Designing a minibinder against UPF0231 protein KPN78578_01240

How do you grip a surface that is both greasy and charged? That is the problem posed by our target, the UPF0231 protein KPN78578_01240, where aromatic and aliphatic side chains lie among acidic ones. A binder has to cover the first kind without stranding the second away from water. Every structure and binding outcome here comes from computer prediction, not measurement.

Here is the target sequence: MDYEFLRDITGVVKVRMSMDHEAIGHWFNEEVKGNLALLDEVEQAARTVKGSERSWQRAGHEYTLWLDGEEVMIRANQLEFSGDEIEEGMSYYDEESLSLCGVEDFLQVVAAYREFMQQR

And here is our 63-residue starting binder: SDEIIRRQLRFLKVLIFEAILLKGGRLSSAARVLARYRARATEETLRAGIREFEERVRRARAQ

A model of the two together, with the target as the first chain:
């Protein structure tokens, strides 16, 4: 899982994730948006569920984050749905609307985001 | 074709995770199920998986 941080012309930080992890980037860009208190909450939740059978979730406006002791899932709240026409093919997804990664990998992205936010 | 298979896999992924999480399952369990479909991905196997998991989601939501 690869990632990069960009600062646009308005100074807003954007996260771009590698293929299959696009929803993680969208969560940072649409839900976090520099709100480090949200990241504190997620990190605390990760510590709380570590080594247990419990899970934790946080529903945002457009993306929901779900985690347990091993994995993080982020998905779009409103997923594309093509009805039930099998002959027309499936509803297509131009990019991933549901991304999964290990908790440790996710926390590395969070730490890198905090560090980038402190620049300039 | 590769494009159809990619779209089927993306849709099936959403169904698998929804079905398993609605039943109190783990993310790692859903990931393993998805990996089995990816390893044997054909239009026929993915179509069958989609039908199965659409039904599983429907049943889980009705409870």
């Amino acid at each position: 899982m690869d990632y990069e941080f960009l600062r646009d012309i308005t100074g807003v930080v954007k996260v771009r994730m590698s293929m299959d992890h696009e929803a993680i980037g969208h969560w940072f860009n649409e839900e976090v948006k520099g709100n480090l208190a949200l990241l504190d909450e997620v990190e605390q939740a990760a510590r709380t569920v570590k080594g247990s059978e419990r899970s934790w979730q946080r529903a945002g406006h457009e993306y929901t984050l779900w985690l347990d002791g091993e994995e993080v899932m982020i998905r779009a709240n409103q997923l594309e749905f093509s009805g039930d026409e099998i002959e027309e093919g499936m509803s297509y997804y131009d990019e991933e609307s549901l991304s999964l990664c290990g908790v440790e990998d996710f926390l590395q992205v969070v730490a890198a985001y905090r560090e980038f936010m402190q620049q300039r | 074709s590769d494009e159809i298979i990619r779209r089927q896999l993306r849709f099936l992924k959403v169904l698998i995770f929804e079905a398993i999480l609605l039943k109190g399952g783990r993310l790692s369990s859903a990931a393993r199920v998805l990996a089995r479909y990816r390893a044997r991905a054909t239009e026929e196997t993915l179509r069958a998986g989609i039908r199965e998991f659409e039904e599983r989601v429907r049943r889980a939501r009705a409870q």

The binder's first helix supplies most of the starting contacts, with Phe17 lying against target Met73, Leu98 and Leu100. A loop and the beginning of helix 2 supply the rest. Each candidate carries mutations in the binder and is compared with the reference, the best design so far.

1. The p.Arg7His, p.Glu18Arg, p.Arg51Gln variant is predicted to be a much weaker binder than the reference. In helix 1, Arg7 rests on target Tyr92 and Glu18 pairs with target Arg75, while Arg51 in helix 3 has no stable partner. The variant finds no reliable pose. Arginine facing arginine is a plausible cause, though the mutations cannot be separated.

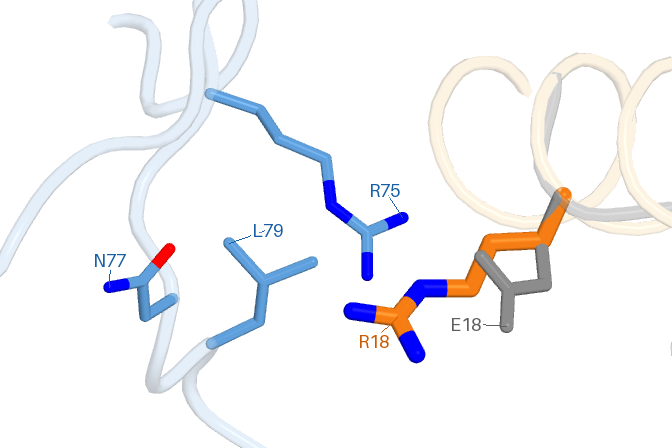
Binder p.Glu18Arg, with the designs superimposed, near target Arg75, Asn77 and Leu79; close-ups show old side chains in gray, new ones in orange and target residues in blue. Dashes in these pictures mark polar contacts in a single prediction; the discussion ignores those that don't recur across predictions.

2. Relative to the reference, p.Phe11Leu with p.Leu21Ala is predicted to bind far worse. Both sit in helix 1, Phe11 against target Phe81, Met90 and Tyr93, and Leu21 against target Trp66 and Met73. Shrinking both presumably underfills two hydrophobic patches, and no convincing complex emerges.

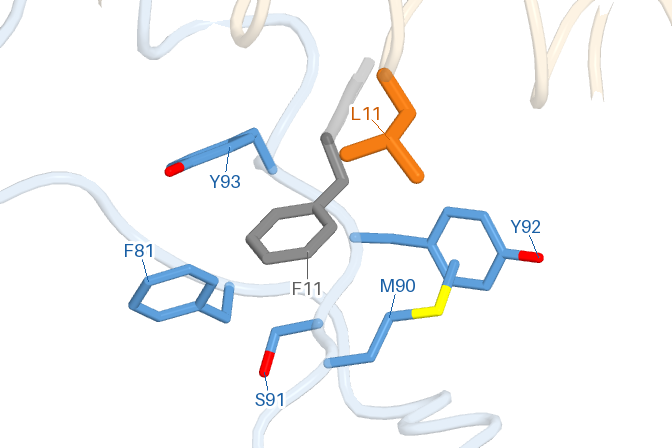
Binder p.Phe11Leu near target Phe81, Met90 and Tyr93.

3. The pair p.Lys13Arg and p.Leu21Met is expected to be highly detrimental to binding. Lys13, in helix 1, forms a salt bridge with target Glu96 and a hydrogen bond to the target's Leu98 backbone. The mutations preserve its charge and the greasiness of position 21, yet the pose becomes uncertain, so shape may matter at either site.

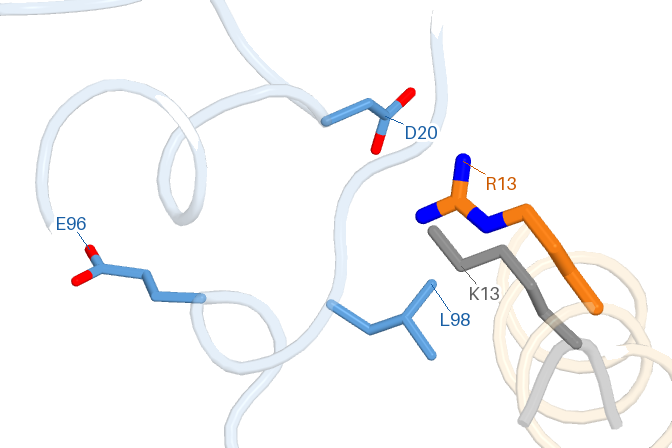
Binder p.Lys13Arg near target Asp20, Glu96 and Leu98.

4. For modelled binding, p.Leu9Lys, p.Phe11Tyr and p.Val14His together are beneficial. Position 9 has no consistent contact before or after. Tyr11 keeps target Phe81 and trades Met90 and Tyr93 for Ser82 and Ile86. His14 retains valine's contacts with target Leu79 and Leu98, adds Phe81 and Ser97, and hydrogen-bonds to Glu96. Rings with polar groups may suit this mixed surface. All three helix 1 mutations enter the reference.

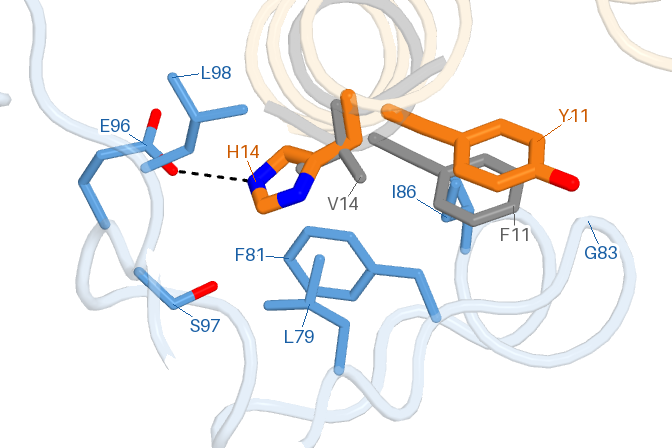
Binder p.Val14His and p.Phe11Tyr near target Leu79, Phe81, Ile86, Glu96 and Leu98.

5. After p.Arg26Glu, we expect a large loss in affinity relative to the reference. This loop arginine forms a salt bridge with target Asp68 and a hydrogen bond to the target's Glu53 backbone. With glutamate there, the binder cannot be placed reliably, most likely because an acid now faces acids.

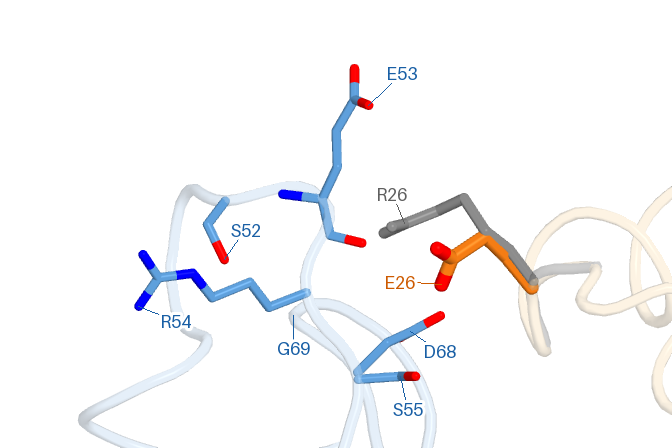
Binder p.Arg26Glu, with the designs superimposed, near target Glu53 and Asp68.

6. The p.Arg7Phe, p.Arg10Leu, p.Leu27His variant is computed to be a far weaker binder. Arg7 hydrogen-bonds to the target's Gly89 backbone, and Arg10, a turn along helix 1, pairs with target Asp20 and Glu96. Leu27, in helix 2, covers target Trp66 and Met73. Polar links give way to grease and grease to a polar ring, leaving no dependable pose and no single culprit.

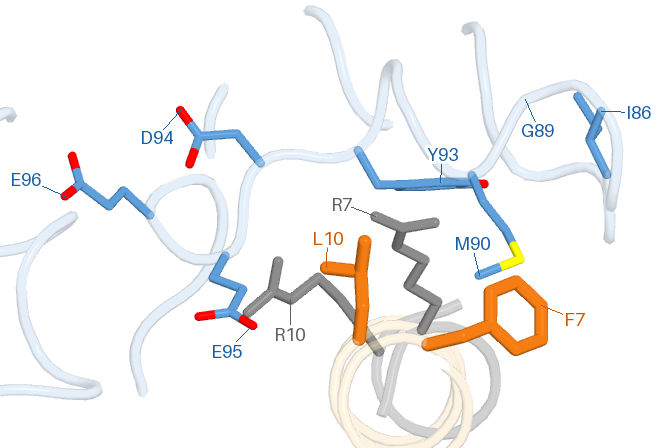
Binder p.Arg10Leu and p.Arg7Phe near target Gly89, Tyr93 and Glu96.

7. Compared with the reference, the reversal p.Tyr11Phe is predicted to bind worse. Without its hydroxyl, the ring keeps target Phe81 but loses Ser82 and Ile86. That extra reach seems useful, and suggests that tyrosine contributes to the gain in candidate 4.

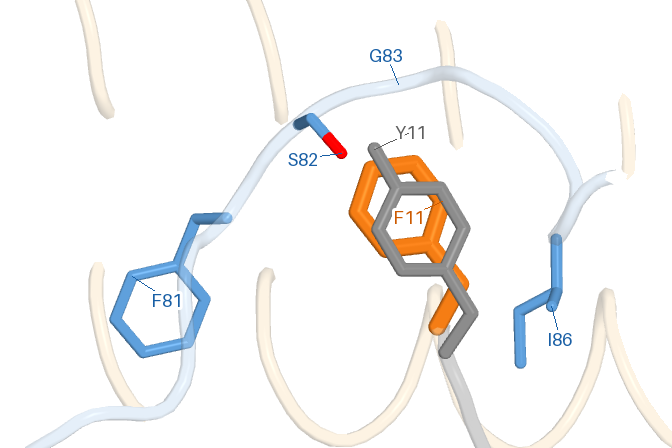
Binder p.Tyr11Phe near target Phe81, Ser82 and Ile86.

8. The mutation p.Arg10Gly is expected to be highly beneficial for binding. Arginine's salt bridges to target Asp20 and Glu96 disappear, glycine only grazes target Tyr93, Asp94 and Glu95, and the binder shifts. Tyr11 leaves target Phe81 for Tyr93, gaining a backbone-to-backbone hydrogen bond. Lys13 exchanges target Glu96 for Glu95, and His14 now hydrogen-bonds to target Asp94 and Ser97. Removing the side chain plausibly lets helix 1 settle closer. This becomes the reference.

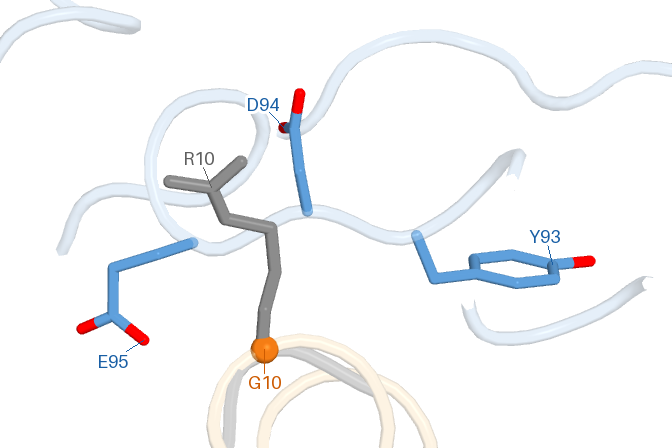
Binder p.Arg10Gly, with the designs superimposed, near target Tyr93, Asp94 and Glu95.

9. For predicted binding, p.Leu27Ala with p.Ile50Met is very harmful. Ala27 keeps target Met73 and a backbone hydrogen bond with Asp68, but loses leucine's wider footprint, including Trp66 and Leu100. Met50, in helix 3, adds target Met90 to its Ile86 contact. The emptied patch at position 27 looks the likelier cause.

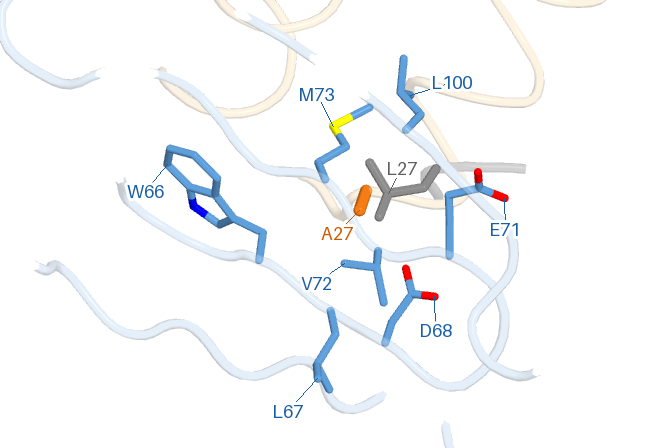
Binder p.Leu27Ala near target Trp66, Asp68, Met73 and Leu100.

10. After p.His14Tyr and p.Leu27Pro, the model shows a large loss in affinity. Tyr14 gains a hydrogen bond to the target's Ala76 backbone but gives up those to Asp94 and Ser97. Pro27 holds only target Trp66 and Leu100 and, lacking an amide hydrogen, loses the backbone bond with Asp68. Either mutation could be responsible.

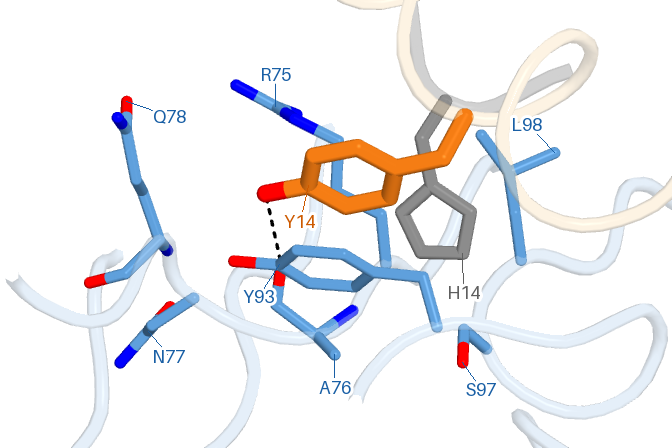
Binder p.His14Tyr near target Arg75, Ala76, Tyr93 and Ser97.

11. The p.His14Pro variant is predicted to be a much weaker binder than the reference. Proline touches target Leu79, Phe81 and Tyr93 but replaces neither of histidine's hydrogen bonds, and Tyr11 loses its backbone bond with target Tyr93. Proline may also distort helix 1, so the cost may go beyond the missing imidazole.

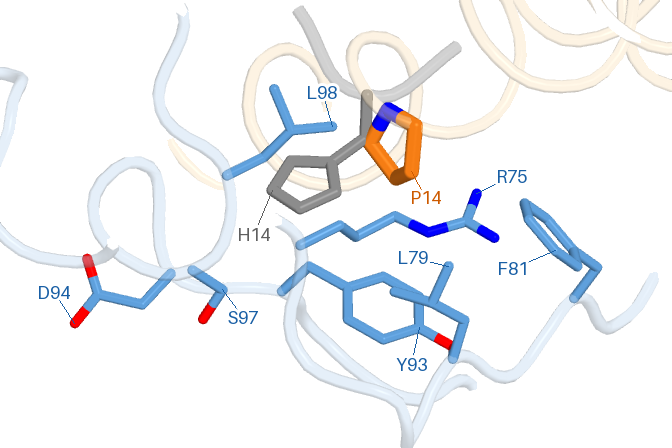
Binder p.His14Pro near target Leu79, Phe81, Tyr93, Asp94 and Ser97.

12. Relative to the reference, p.Gln8Met is predicted to bind about the same. In helix 1, glutamine just brushes target Met90, whereas methionine rests against it. Meanwhile, His14 loses touch with target Arg75. Extra grease at this edge apparently buys little, and we keep Gln8.

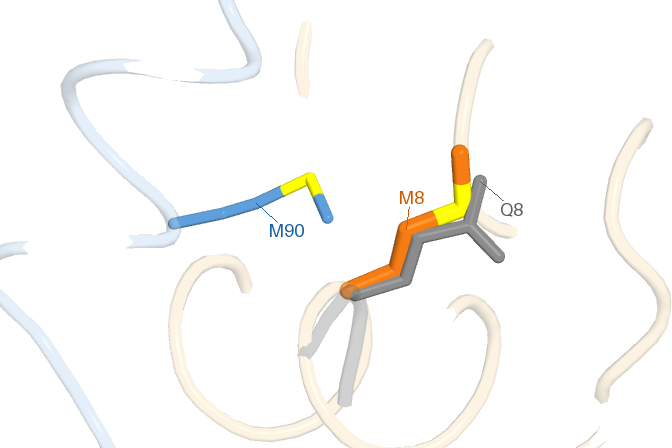
Binder p.Gln8Met beside target Met90.

13. Together, p.Tyr11Ser and p.Lys13Pro are expected to be severely detrimental. Serine cannot cover target Met90 and Tyr93 as tyrosine does. Proline removes lysine's salt bridge to target Glu95 and its bonds to the Glu95 and Leu98 backbones, and may bend the helix. No trustworthy pose remains.

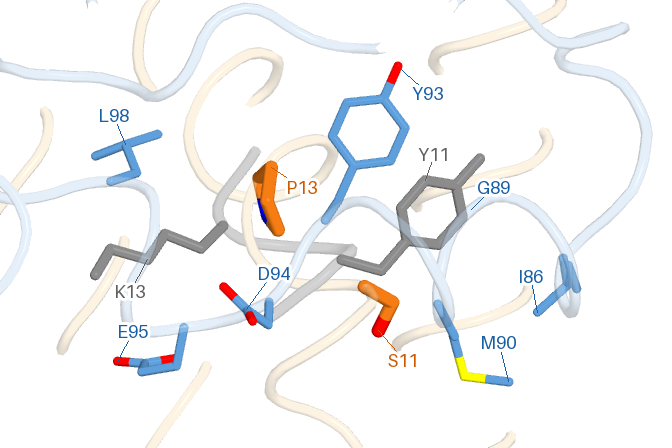
Binder p.Tyr11Ser and p.Lys13Pro, with the designs superimposed, near target Met90, Tyr93, Glu95 and Leu98.

14. For computed binding, p.His14Trp with p.Leu27Tyr is very harmful. His14 nestles among target Arg75, Tyr93, Ser97 and Leu98, and Leu27 against target Trp66, Met73 and Leu100. Larger rings may overcrowd either site, although without a settled pose we cannot see where.

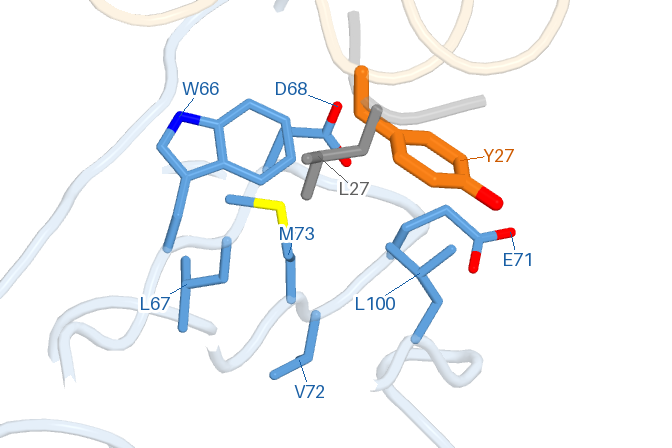
Binder p.Leu27Tyr near target Trp66, Met73 and Leu100.

15. After p.Tyr11Glu, p.His14Val and p.Glu18Trp, we expect a steep loss in affinity. Glutamate puts charge where tyrosine covers target Met90 and Tyr93, valine lacks histidine's hydrogen-bonding ring, and tryptophan cannot form the salt bridge with target Arg75. Any of these could explain why the placement becomes unreliable.

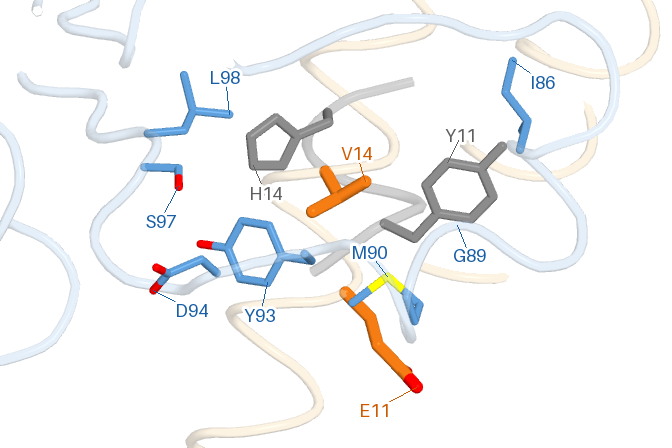
Binder p.His14Val and p.Tyr11Glu near target Met90, Tyr93, Asp94 and Ser97.

16. The p.Lys9Pro, p.Arg26Met, p.Arg58Ala variant is predicted to be a far weaker binder, with no credible pose. Lys9 only skims target Glu95, and Arg58, in helix 3, skims target Gly83 and Asp84. Arg26, however, pairs with target Asp68 and Glu70. Losing that charge echoes candidate 5, though a proline in helix 1 is also suspect.

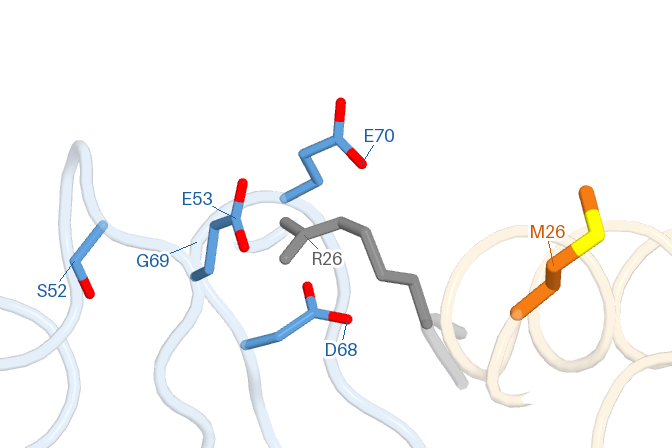
Binder p.Arg26Met, with the designs superimposed, near target Asp68 and Glu70.

17. Relative to the reference, p.Ile20Ala with p.Gly25Glu is predicted to bind better. Neither position 20, in helix 1, nor position 25, in the loop, holds a lasting target contact before or after, and Leu27 loses target Val72. The contacts do not explain the gain, which might arise within the binder itself. Both mutations join the reference.

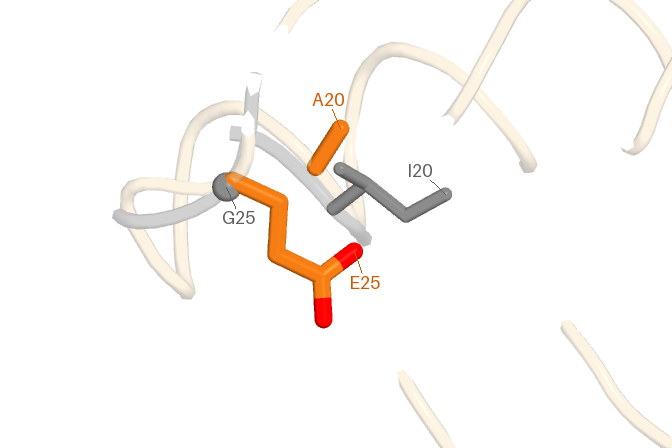
Binder p.Ile20Ala and p.Gly25Glu, with no target residue near enough to draw.

18. The combination p.Arg7Tyr, p.Lys13Arg and p.Leu27Tyr is expected to be strongly detrimental, and it yields no secure pose. Arg7 rests on target Met90, Lys13 engages target Glu95 and Leu98, and Leu27 covers target Trp66 and Met73. Bulk at 13 or 27 could be the trouble, as in candidates 3 and 14, but neither mutation appears alone.

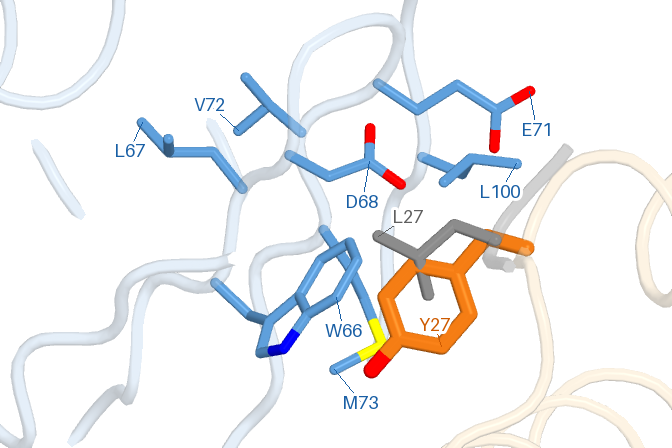
Binder p.Leu27Tyr near target Trp66, Asp68, Met73 and Leu100.

The best design overall is candidate 17, carrying p.Leu9Lys, p.Arg10Gly, p.Phe11Tyr, p.Val14His, p.Ile20Ala and p.Gly25Glu. It is predicted to bind far better than the starting binder, and its interface is modelled with confidence.

Here is its sequence: SDEIIRRQKGYLKHLIFEAALLKGERLSSAARVLARYRARATEETLRAGIREFEERVRRARAQ

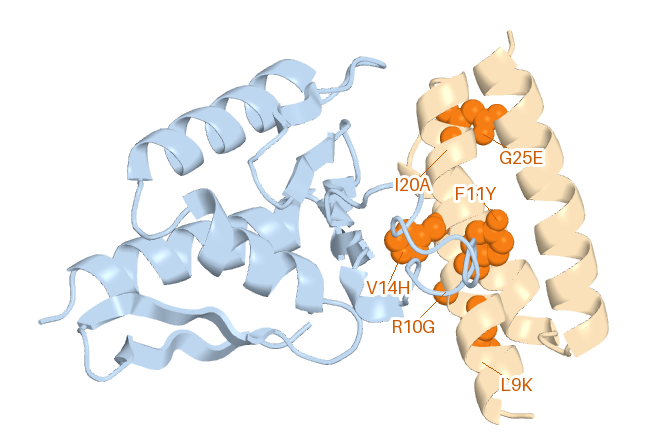
The final complex, with the target in pale blue, the binder in pale orange and side chains that differ from the start as orange spheres.

So what does this target want? The predictions favor a hydrophobic center, with binder Phe17, Leu21 and Leu27 covering target Trp66, Met73, Leu98 and Leu100. Along helix 1, they favor glycine over arginine at 10, tyrosine at 11 against target Met90 and Tyr93, and histidine at 14, bonding to target Asp94 and Ser97. Around these, they favor complementary charges: binder Lys13 and Arg38 with target Glu95, binder Glu18 with target Arg75, and binder Arg26 with target Asp68 and Glu70.

The clearest things to avoid, each tested alone, are an acid at 26, proline at 14 and losing the hydroxyl at 11. Replacing Lys13, Glu18, Leu21 or Leu27 also looks risky, although those mutations only appear in combinations, and Phe17 is never varied. Finally, a salt bridge is not always worth keeping: here the predictions favor giving up those of Arg10, apparently so that its neighbors can find a better fit.